# Changing a minibinder against a ChrR-like cupin protein

The target was a ChrR-like cupin domain-containing protein from *Anaerostipes*: MKEQKVVDVKRMDWFCRPTSTTGKMFGQKRLVEDPDMGMSIVMNRYPAGFTTERHRHPAAHGFYVLSGQIRSNDEYYGPGTVIWYEEGCIAEHGANAYEDLICLQISNKHFSIEYMDREMN

The starting binder had 70 residues: GLSPRTRRQIEEVIRNAIEYLRNSGEIFTPAYIRAAVRVNVIMWLRKHGVDISDEEREAIIDEVIEEMKR

Modelled complex:
């Protein structure tokens, strides 16, 4: 039987994760997960100055900005913005230089992130 | 030395990190899983002022990873 799941982010600890390319640290809280389909909603905290390297997502995914600004493809977007990347899109994102970014990340299925610095020339 | 209580706390950090990653829709390599676990242990050790060698830290991580394969 399936049941409602209620998640209160204020009662959760941040899980600390390194990026695989730079080793820079960011925080994550897992809010919703469908283990069969791989759909997920997570909350990310990217500290000021944080950026990922360019990477390819095999699954479509996106962000909803809660606080701070998300940098995406050289543009900055504030709270209330949704950015959606289609399946296979190359993405690069991070925070601005002076404030932390808090955002939701939504992914629609299981995925393995492919970092561009590991692509064949 | 490392008290039995502190060792159990470190082991719990490792288990929680592994479980967090296993319950994800994102697929991780074994190498990434180990790296992410290591980061969370190091952060915990620093926060709680616990000083152990890199070798002891890695040994505890290895032991818990092996235990969880069963």
């Amino acid at each position: 039987m399936k049941e409602q799941k209620v998640v209160d982010v204020k009662r959760m600890d941040w899980f600390c994760r390194p990026t695989s390319t730079t080793g820079k640290m960011f925080g994550q809280k897992r809010l919703v997960e469908d283990p069969d389909m791989g759909m997920s909603i997570v909350m990310n905290r990217y500290p000021a100055g944080f950026t990922t390297e360019r990477h390819r997502h095999p699954a479509a995914h996106g962000f909803y900005v809660l606080s701070g600004q998300i940098r995406s493809n050289d543009e900055y977007y504030g709270p209330g913005t949704v950015i959606w990347y289609e399946e296979g899109c190359i993405a690069e994102h991070g925070a601005n230089a002076y404030e932390d970014l808090i955002c939701l990340q939504i992914s629609n299925k299981h995925f393995s992130i492919e970092y561009m610095d590991r692509e064949m020339n | 030395g490392l008290s039995p209580r502190t060792r159990r706390q470190i082991e719990e950090v490792i288990r929680n990190a592994i479980e967090y990653l296993r319950n994800s829709g994102e697929i991780f390599t074994p190498a990434y899983i180990r790296a992410a676990v290591r980061v969370n242990v190091i952060m915990w050790l620093r926060k709680h002022g616990v000083d152990i060698s890199d070798e002891e830290r890695e040994a505890i991580i290895d032991e818990v990873i092996e235990e969880m394969k069963r």

At the site, Ala17, Tyr20 and Leu21 of the binder's first helix gathered around target Phe15. The following loop reached target Arg17, Glu33, His110 and Phe111, while the second helix lay along target Cys16 and Pro18. All structures, gains, losses and neutral effects described here were computed rather than measured.

## Ala17→Lys

Predicted binding with Ala17→Lys worsened sharply against the starting design, the first reference. Alanine had rested on target Phe15, and the mutant found no reliable pose. A long, charged side chain probably suited that aromatic surface poorly.

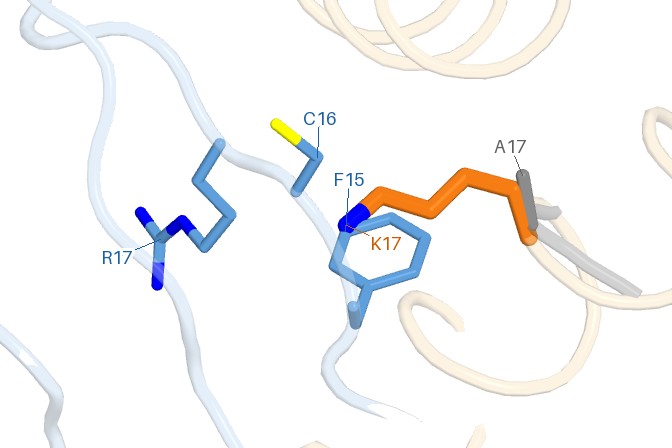
Ala17→Lys on the earlier pose, with the old side chain gray, the new one orange and target Phe15, Cys16 and Arg17 blue. The close-ups each come from a single predicted structure, whose polar contacts are dashed; only those that persist from model to model count as bonds in the text.

## Tyr20→Ile + Leu21→Trp + Gly25→Tyr

Compared with the reference, Tyr20→Ile + Leu21→Trp + Gly25→Tyr produced much looser modelled binding. No dependable pose emerged. Isoleucine lacked tyrosine's hydroxyl for bonding to target Gln28, and the new rings may have crowded the site, but these effects were not separated.

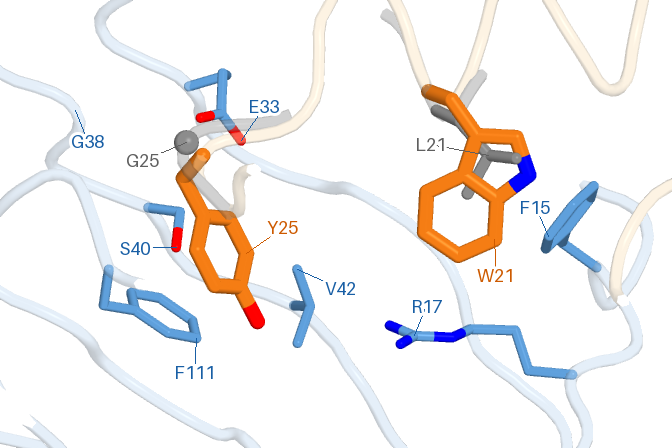
Gly25→Tyr and Leu21→Trp on the earlier pose, near target Phe15, Glu33 and Phe111.

## Leu21→Val + Ser24→Ile + Glu26→Asp

Leu21→Val + Ser24→Ile + Glu26→Asp was a predicted loss for binding. Valine still touched target Phe15, and isoleucine met target Arg17. The shorter aspartate, however, lost glutamate's salt bridge to Arg17, which may have outweighed a new one between binder Lys47 and target Asp13.

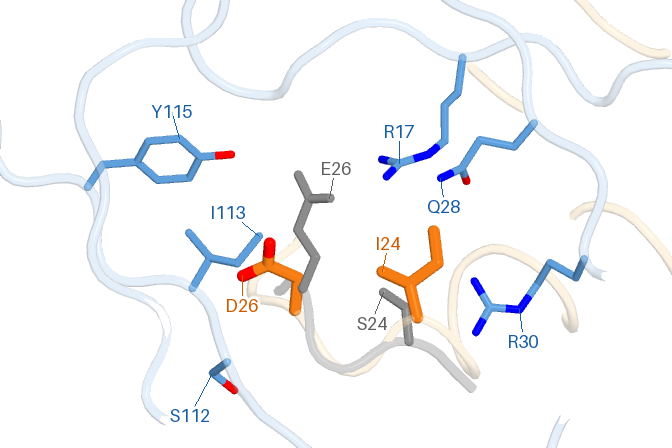
Glu26→Asp and Ser24→Ile near target Arg17, Arg30 and Ser112, with the old binder laid onto the new pose.

## Ala17→Val + Leu21→Val + Ile27→Val

Once Ala17→Val + Leu21→Val + Ile27→Val was introduced, the binder was predicted to bind more loosely. Its placement became uncertain. Positions 17 and 21 had touched target Phe15, and the backbone at 27 had bonded to target Phe111. Valine branches close to the backbone and may have suited the helix less well.

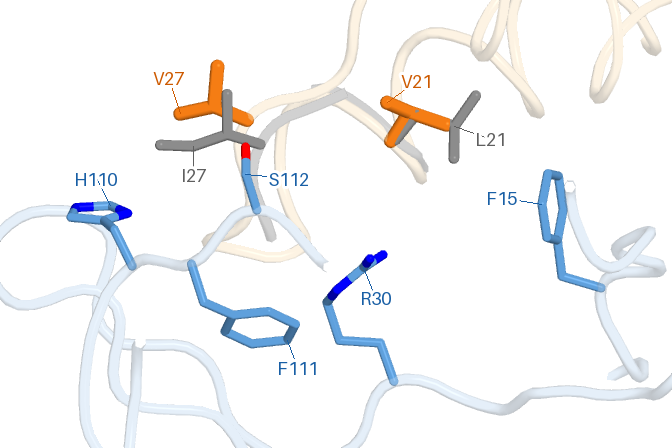
Ile27→Val and Leu21→Val on the earlier pose, near target Phe15 and Phe111.

## Ala17→Val + Val39→Leu

For Ala17→Val + Val39→Leu, the computed verdict was strongly unfavorable. Both changes enlarged interface residues, one facing target Phe15 and the other target Cys16, Pro18 and Met25. Crowding was plausible, though there was no trustworthy pose to confirm it.

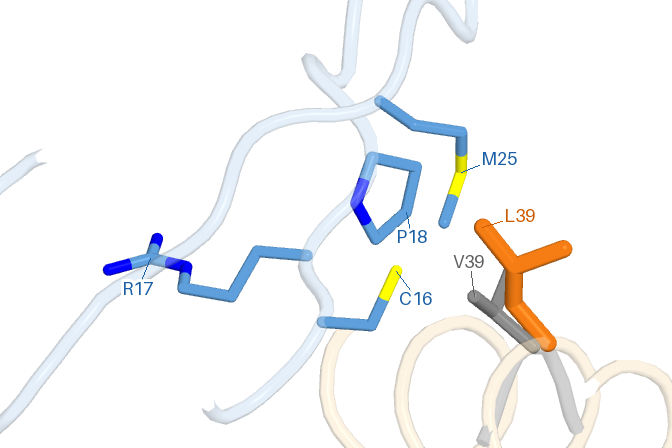
Val39→Leu on the earlier pose, near target Cys16, Pro18 and Met25.

## Gly25→Ala

With Gly25→Ala, the binder was expected to bind more tightly, and this mutant became the reference. The loop residue kept its backbone hydrogen bonds to target Glu33, His110 and Phe111 and added contact with target Gly38. The methyl group may also have steadied the loop, offsetting lost packing on target Cys16.

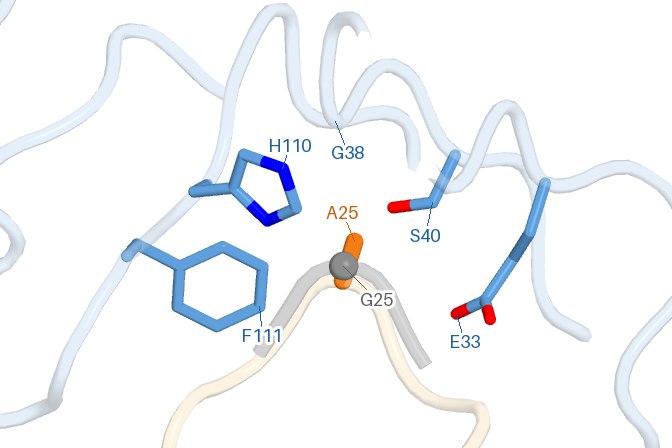
Gly25→Ala among target Glu33, Gly38, His110 and Phe111.

## Asn40→Leu

Modelled binding with Asn40→Leu worsened greatly. From the second helix, asparagine had touched target Phe15 and hydrogen-bonded to the backbone of target Cys16. Leucine's similarly sized side chain cannot form that bond, perhaps explaining why no convincing pose appeared.

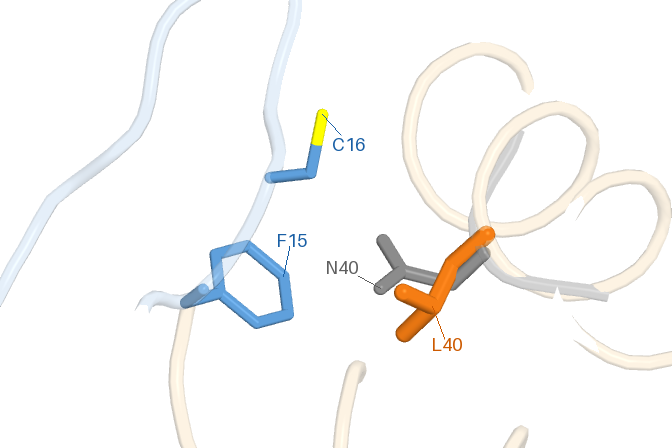
Asn40→Leu on the earlier pose, beside target Phe15 and Cys16.

## Tyr32→Ile + Val39→Ala

Against the reference, Tyr32→Ile + Val39→Ala produced tighter predicted binding, and both second-helix changes were carried forward. Isoleucine gave up tyrosine's hydrogen bonds to target Arg17 and Pro18, nestling against Pro18 and Gly23. Position 39 switched from target Met25 to Cys16.

The binder shifted: its Leu21 reached target Pro18 and its Glu26 bonded to target Ser20, while its Ala25 left target Glu33, Gly38 and His110. The smaller side chains may together have allowed a better seating.

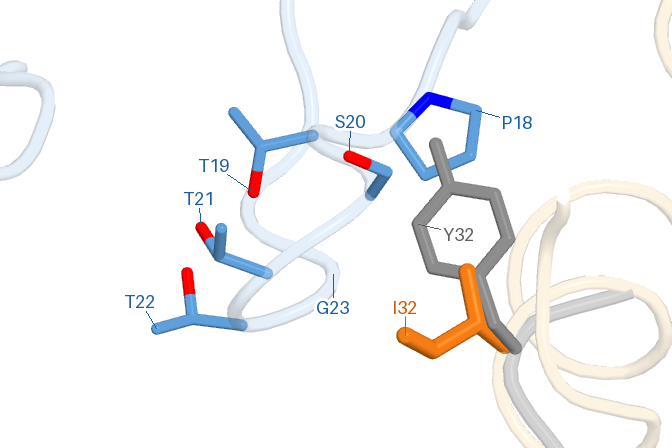
Tyr32→Ile near target Pro18 through Gly23, with the old binder laid onto the new pose.

## Asn40→Ile

Asn40→Ile was a large predicted loss for binding. Isoleucine touched target Phe15 and Pro18 but made no bond to Cys16. The pose moved, restoring backbone bonds at binder Ala25 but pulling binder Ala17 and Leu21 off target Phe15. As with leucine, a hydrophobic group seemed no substitute for the amide.

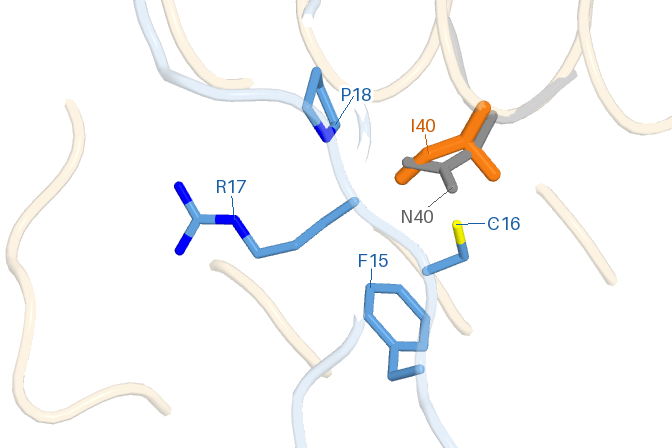
Asn40→Ile near target Phe15, Cys16 and Pro18, with the old binder laid onto the new pose.

## Asn23→Gly

Once Asn23→Gly was made, the binder was predicted to bind about as before, so the reference stayed. Both residues only grazed target Arg30, suggesting that this first-helix side chain contributed little.

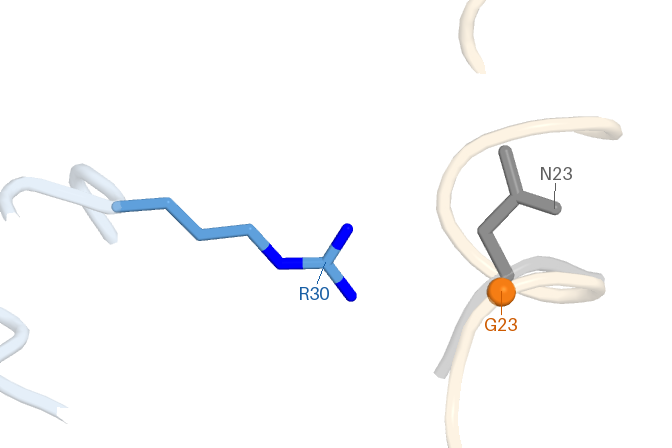
Asn23→Gly beside target Arg30.

## Ile27→Pro + Phe28→Tyr

For Ile27→Pro + Phe28→Tyr, the computed verdict was roughly neutral, and neither loop change was kept. Proline leaned on target Ser20, and tyrosine hydrogen-bonded to target Arg17 and the Pro18 backbone. Binder Tyr20 gained a bond to target Arg17 but lost its backbone bond to Arg30, so the effects may have cancelled.

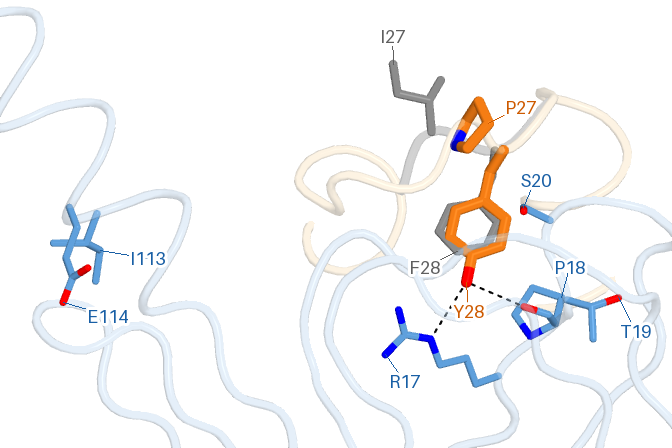
Phe28→Tyr and Ile27→Pro near target Arg17, Pro18 and Ser20.

## Leu21→Gly + Ala35→Leu

With Leu21→Gly + Ala35→Leu, the binder was expected to bind far less tightly. Glycine surrendered the contacts with target Phe15 and Pro18, and the new second-helix leucine only brushed Pro18, apparently too little to compensate. The pose also shifted, and binder Phe28 lost its packing against target Pro18 and Ser20.

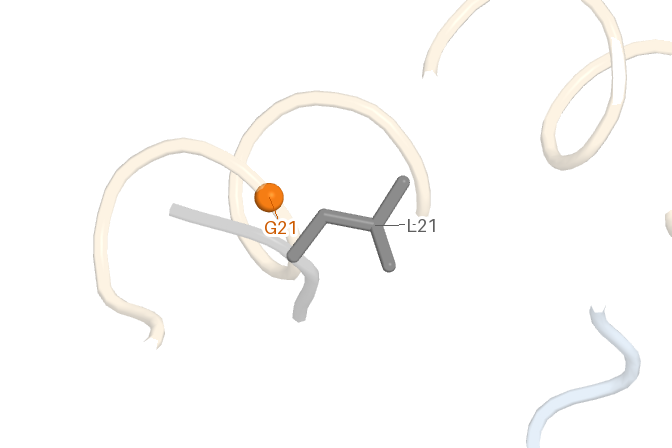
Leu21→Gly, with the old binder laid onto the new pose and no target residue close enough to draw.

## Ala35→Gly + Ala39→Gly

Predicted binding with Ala35→Gly + Ala39→Gly fell steeply. Position 35 still skimmed target Met25, but position 39 lost target Cys16. Two flexible glycines may also have destabilized the second helix.

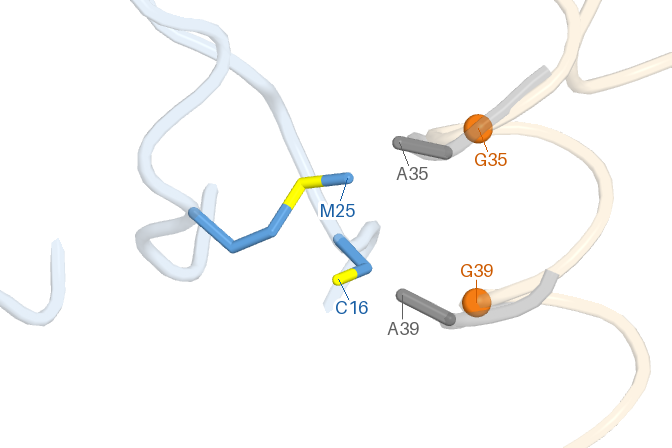
Ala39→Gly and Ala35→Gly near target Cys16 and Met25.

## Ser24→Thr + Arg34→Lys + Met43→Gln

Ser24→Thr + Arg34→Lys + Met43→Gln produced tighter modelled binding than the reference, which this mutant replaced. In the loop, threonine hydrogen-bonded to target Arg30, which serine had hardly reached. In the second helix, glutamine traded methionine's packing on target Cys16 for a bond to the backbone of target Trp14. Position 34 had no lasting contact either way. The new bonds probably helped, though no change was tested alone.

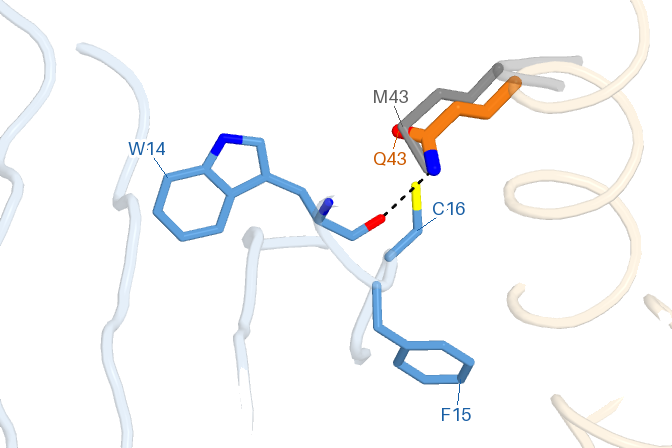
Met43→Gln beside target Trp14, Phe15 and Cys16.

## Leu21→Phe

Leu21→Phe was a heavy loss for predicted binding. Phenylalanine kept contact with target Pro18 but not Phe15, and binder Tyr20 and Thr24 lost their hydrogen bonds to target Arg30. The larger, rigid ring seemingly disturbed its neighbors.

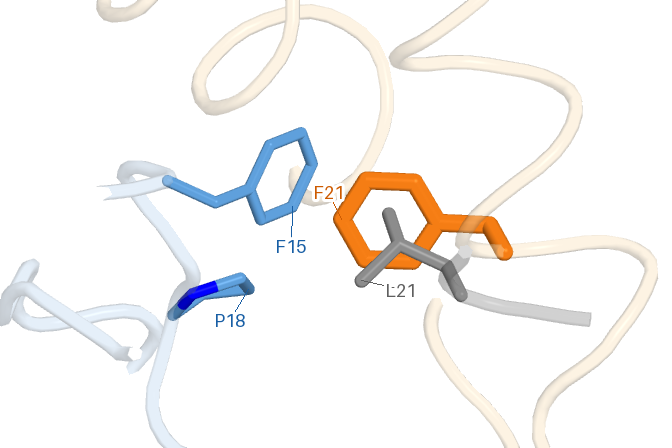
Leu21→Phe near target Phe15 and Pro18.

## Tyr20→Trp + Asn40→Met

Once it carried Tyr20→Trp + Asn40→Met, the binder was predicted to bind far more loosely. It had no credible pose. The replaced side chains had hydrogen-bonded to target Gln28, Arg30 and Cys16, so either change could have removed an anchor.

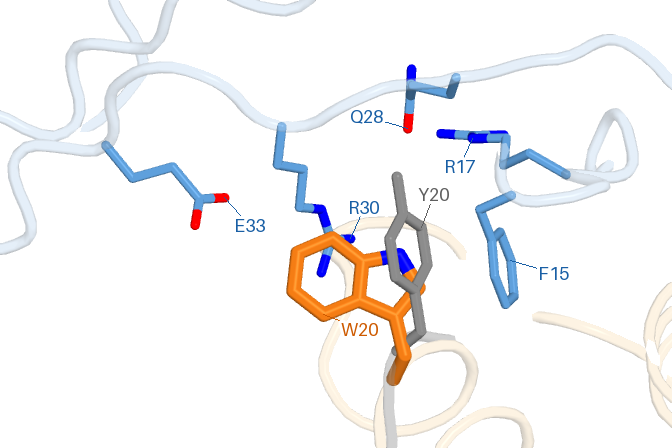
Tyr20→Trp on the earlier pose, near target Phe15, Gln28 and Arg30.

## Ala39→Ser + Asn40→Pro

For Ala39→Ser + Asn40→Pro, the computed verdict was very unfavorable. Both original residues had contacted target Cys16, and the mutant could not be placed with confidence. Proline removed the side-chain amide and probably distorted the helix, while serine made a packing position polar.

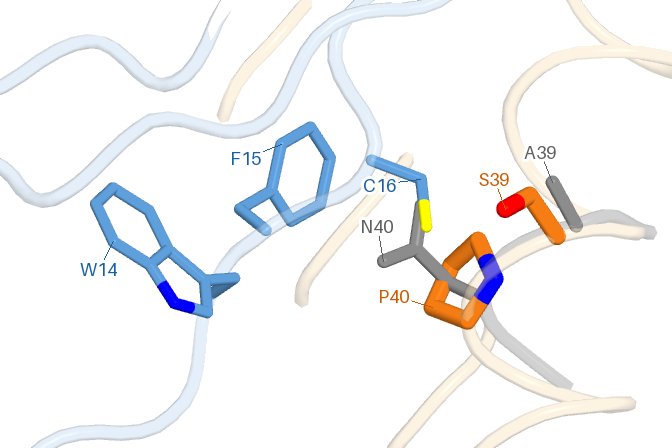
Asn40→Pro and Ala39→Ser on the earlier pose, beside target Trp14, Phe15 and Cys16.

## Ala17→Gln

With Ala17→Gln, the binder was expected to bind much less tightly. Glutamine still touched target Phe15 and even bonded to the Cys16 backbone. Yet binder Leu21 left target Phe15, and binder Thr24 and the Tyr20 backbone lost their bonds to target Arg30. The added bulk apparently cost more than the new bond returned.

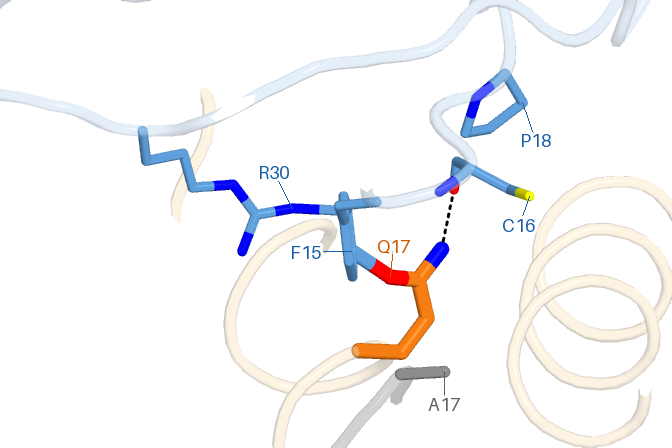
Ala17→Gln near target Phe15, Cys16 and Arg30.

## What the predictions favored

The best design combined Ser24→Thr + Gly25→Ala + Tyr32→Ile + Arg34→Lys + Val39→Ala + Met43→Gln. Its modelled interface was confident, and its predicted binding was far better than at the start.

Its sequence was: GLSPRTRRQIEEVIRNAIEYLRNTAEIFTPAIIKAAVRANVIQWLRKHGVDISDEEREAIIDEVIEEMKR

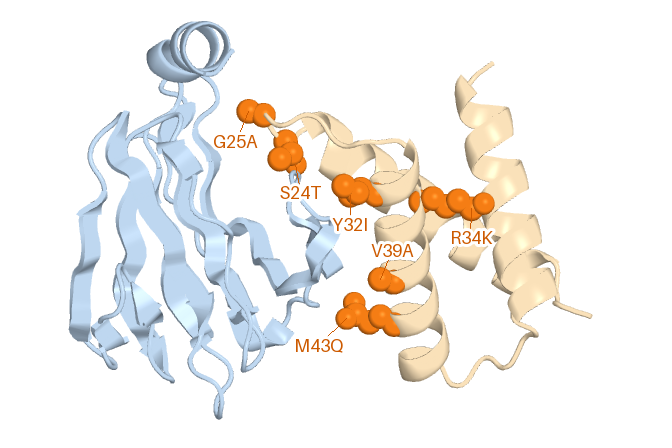
The final complex, with the target pale blue, the binder pale orange and the changed side chains as orange spheres.

Around target Phe15, the predictions favored a small binder Ala17, an aliphatic Leu21 and a Tyr20 able to bond to target Gln28 and Arg30. Amides at binder positions 40 and 43 suited the target backbone at Cys16 and Trp14. Nonpolar binder Phe28, Ile32 and Ala36 covered target Pro18, with tyrosine tolerated at 28 alongside Pro27, and a small binder Ala39 met target Cys16. Binder Thr24, Glu26 and Lys47 supplied polar partners for target Arg30, Arg17 and Asp13, respectively.

The predictions disfavored mutants with anything larger than alanine at 17, a replacement for Leu21 or Asn40, or paired glycines in the second helix. New hydrogen bonds seemed worthwhile only when the existing contacts with target Phe15 and Arg30 survived.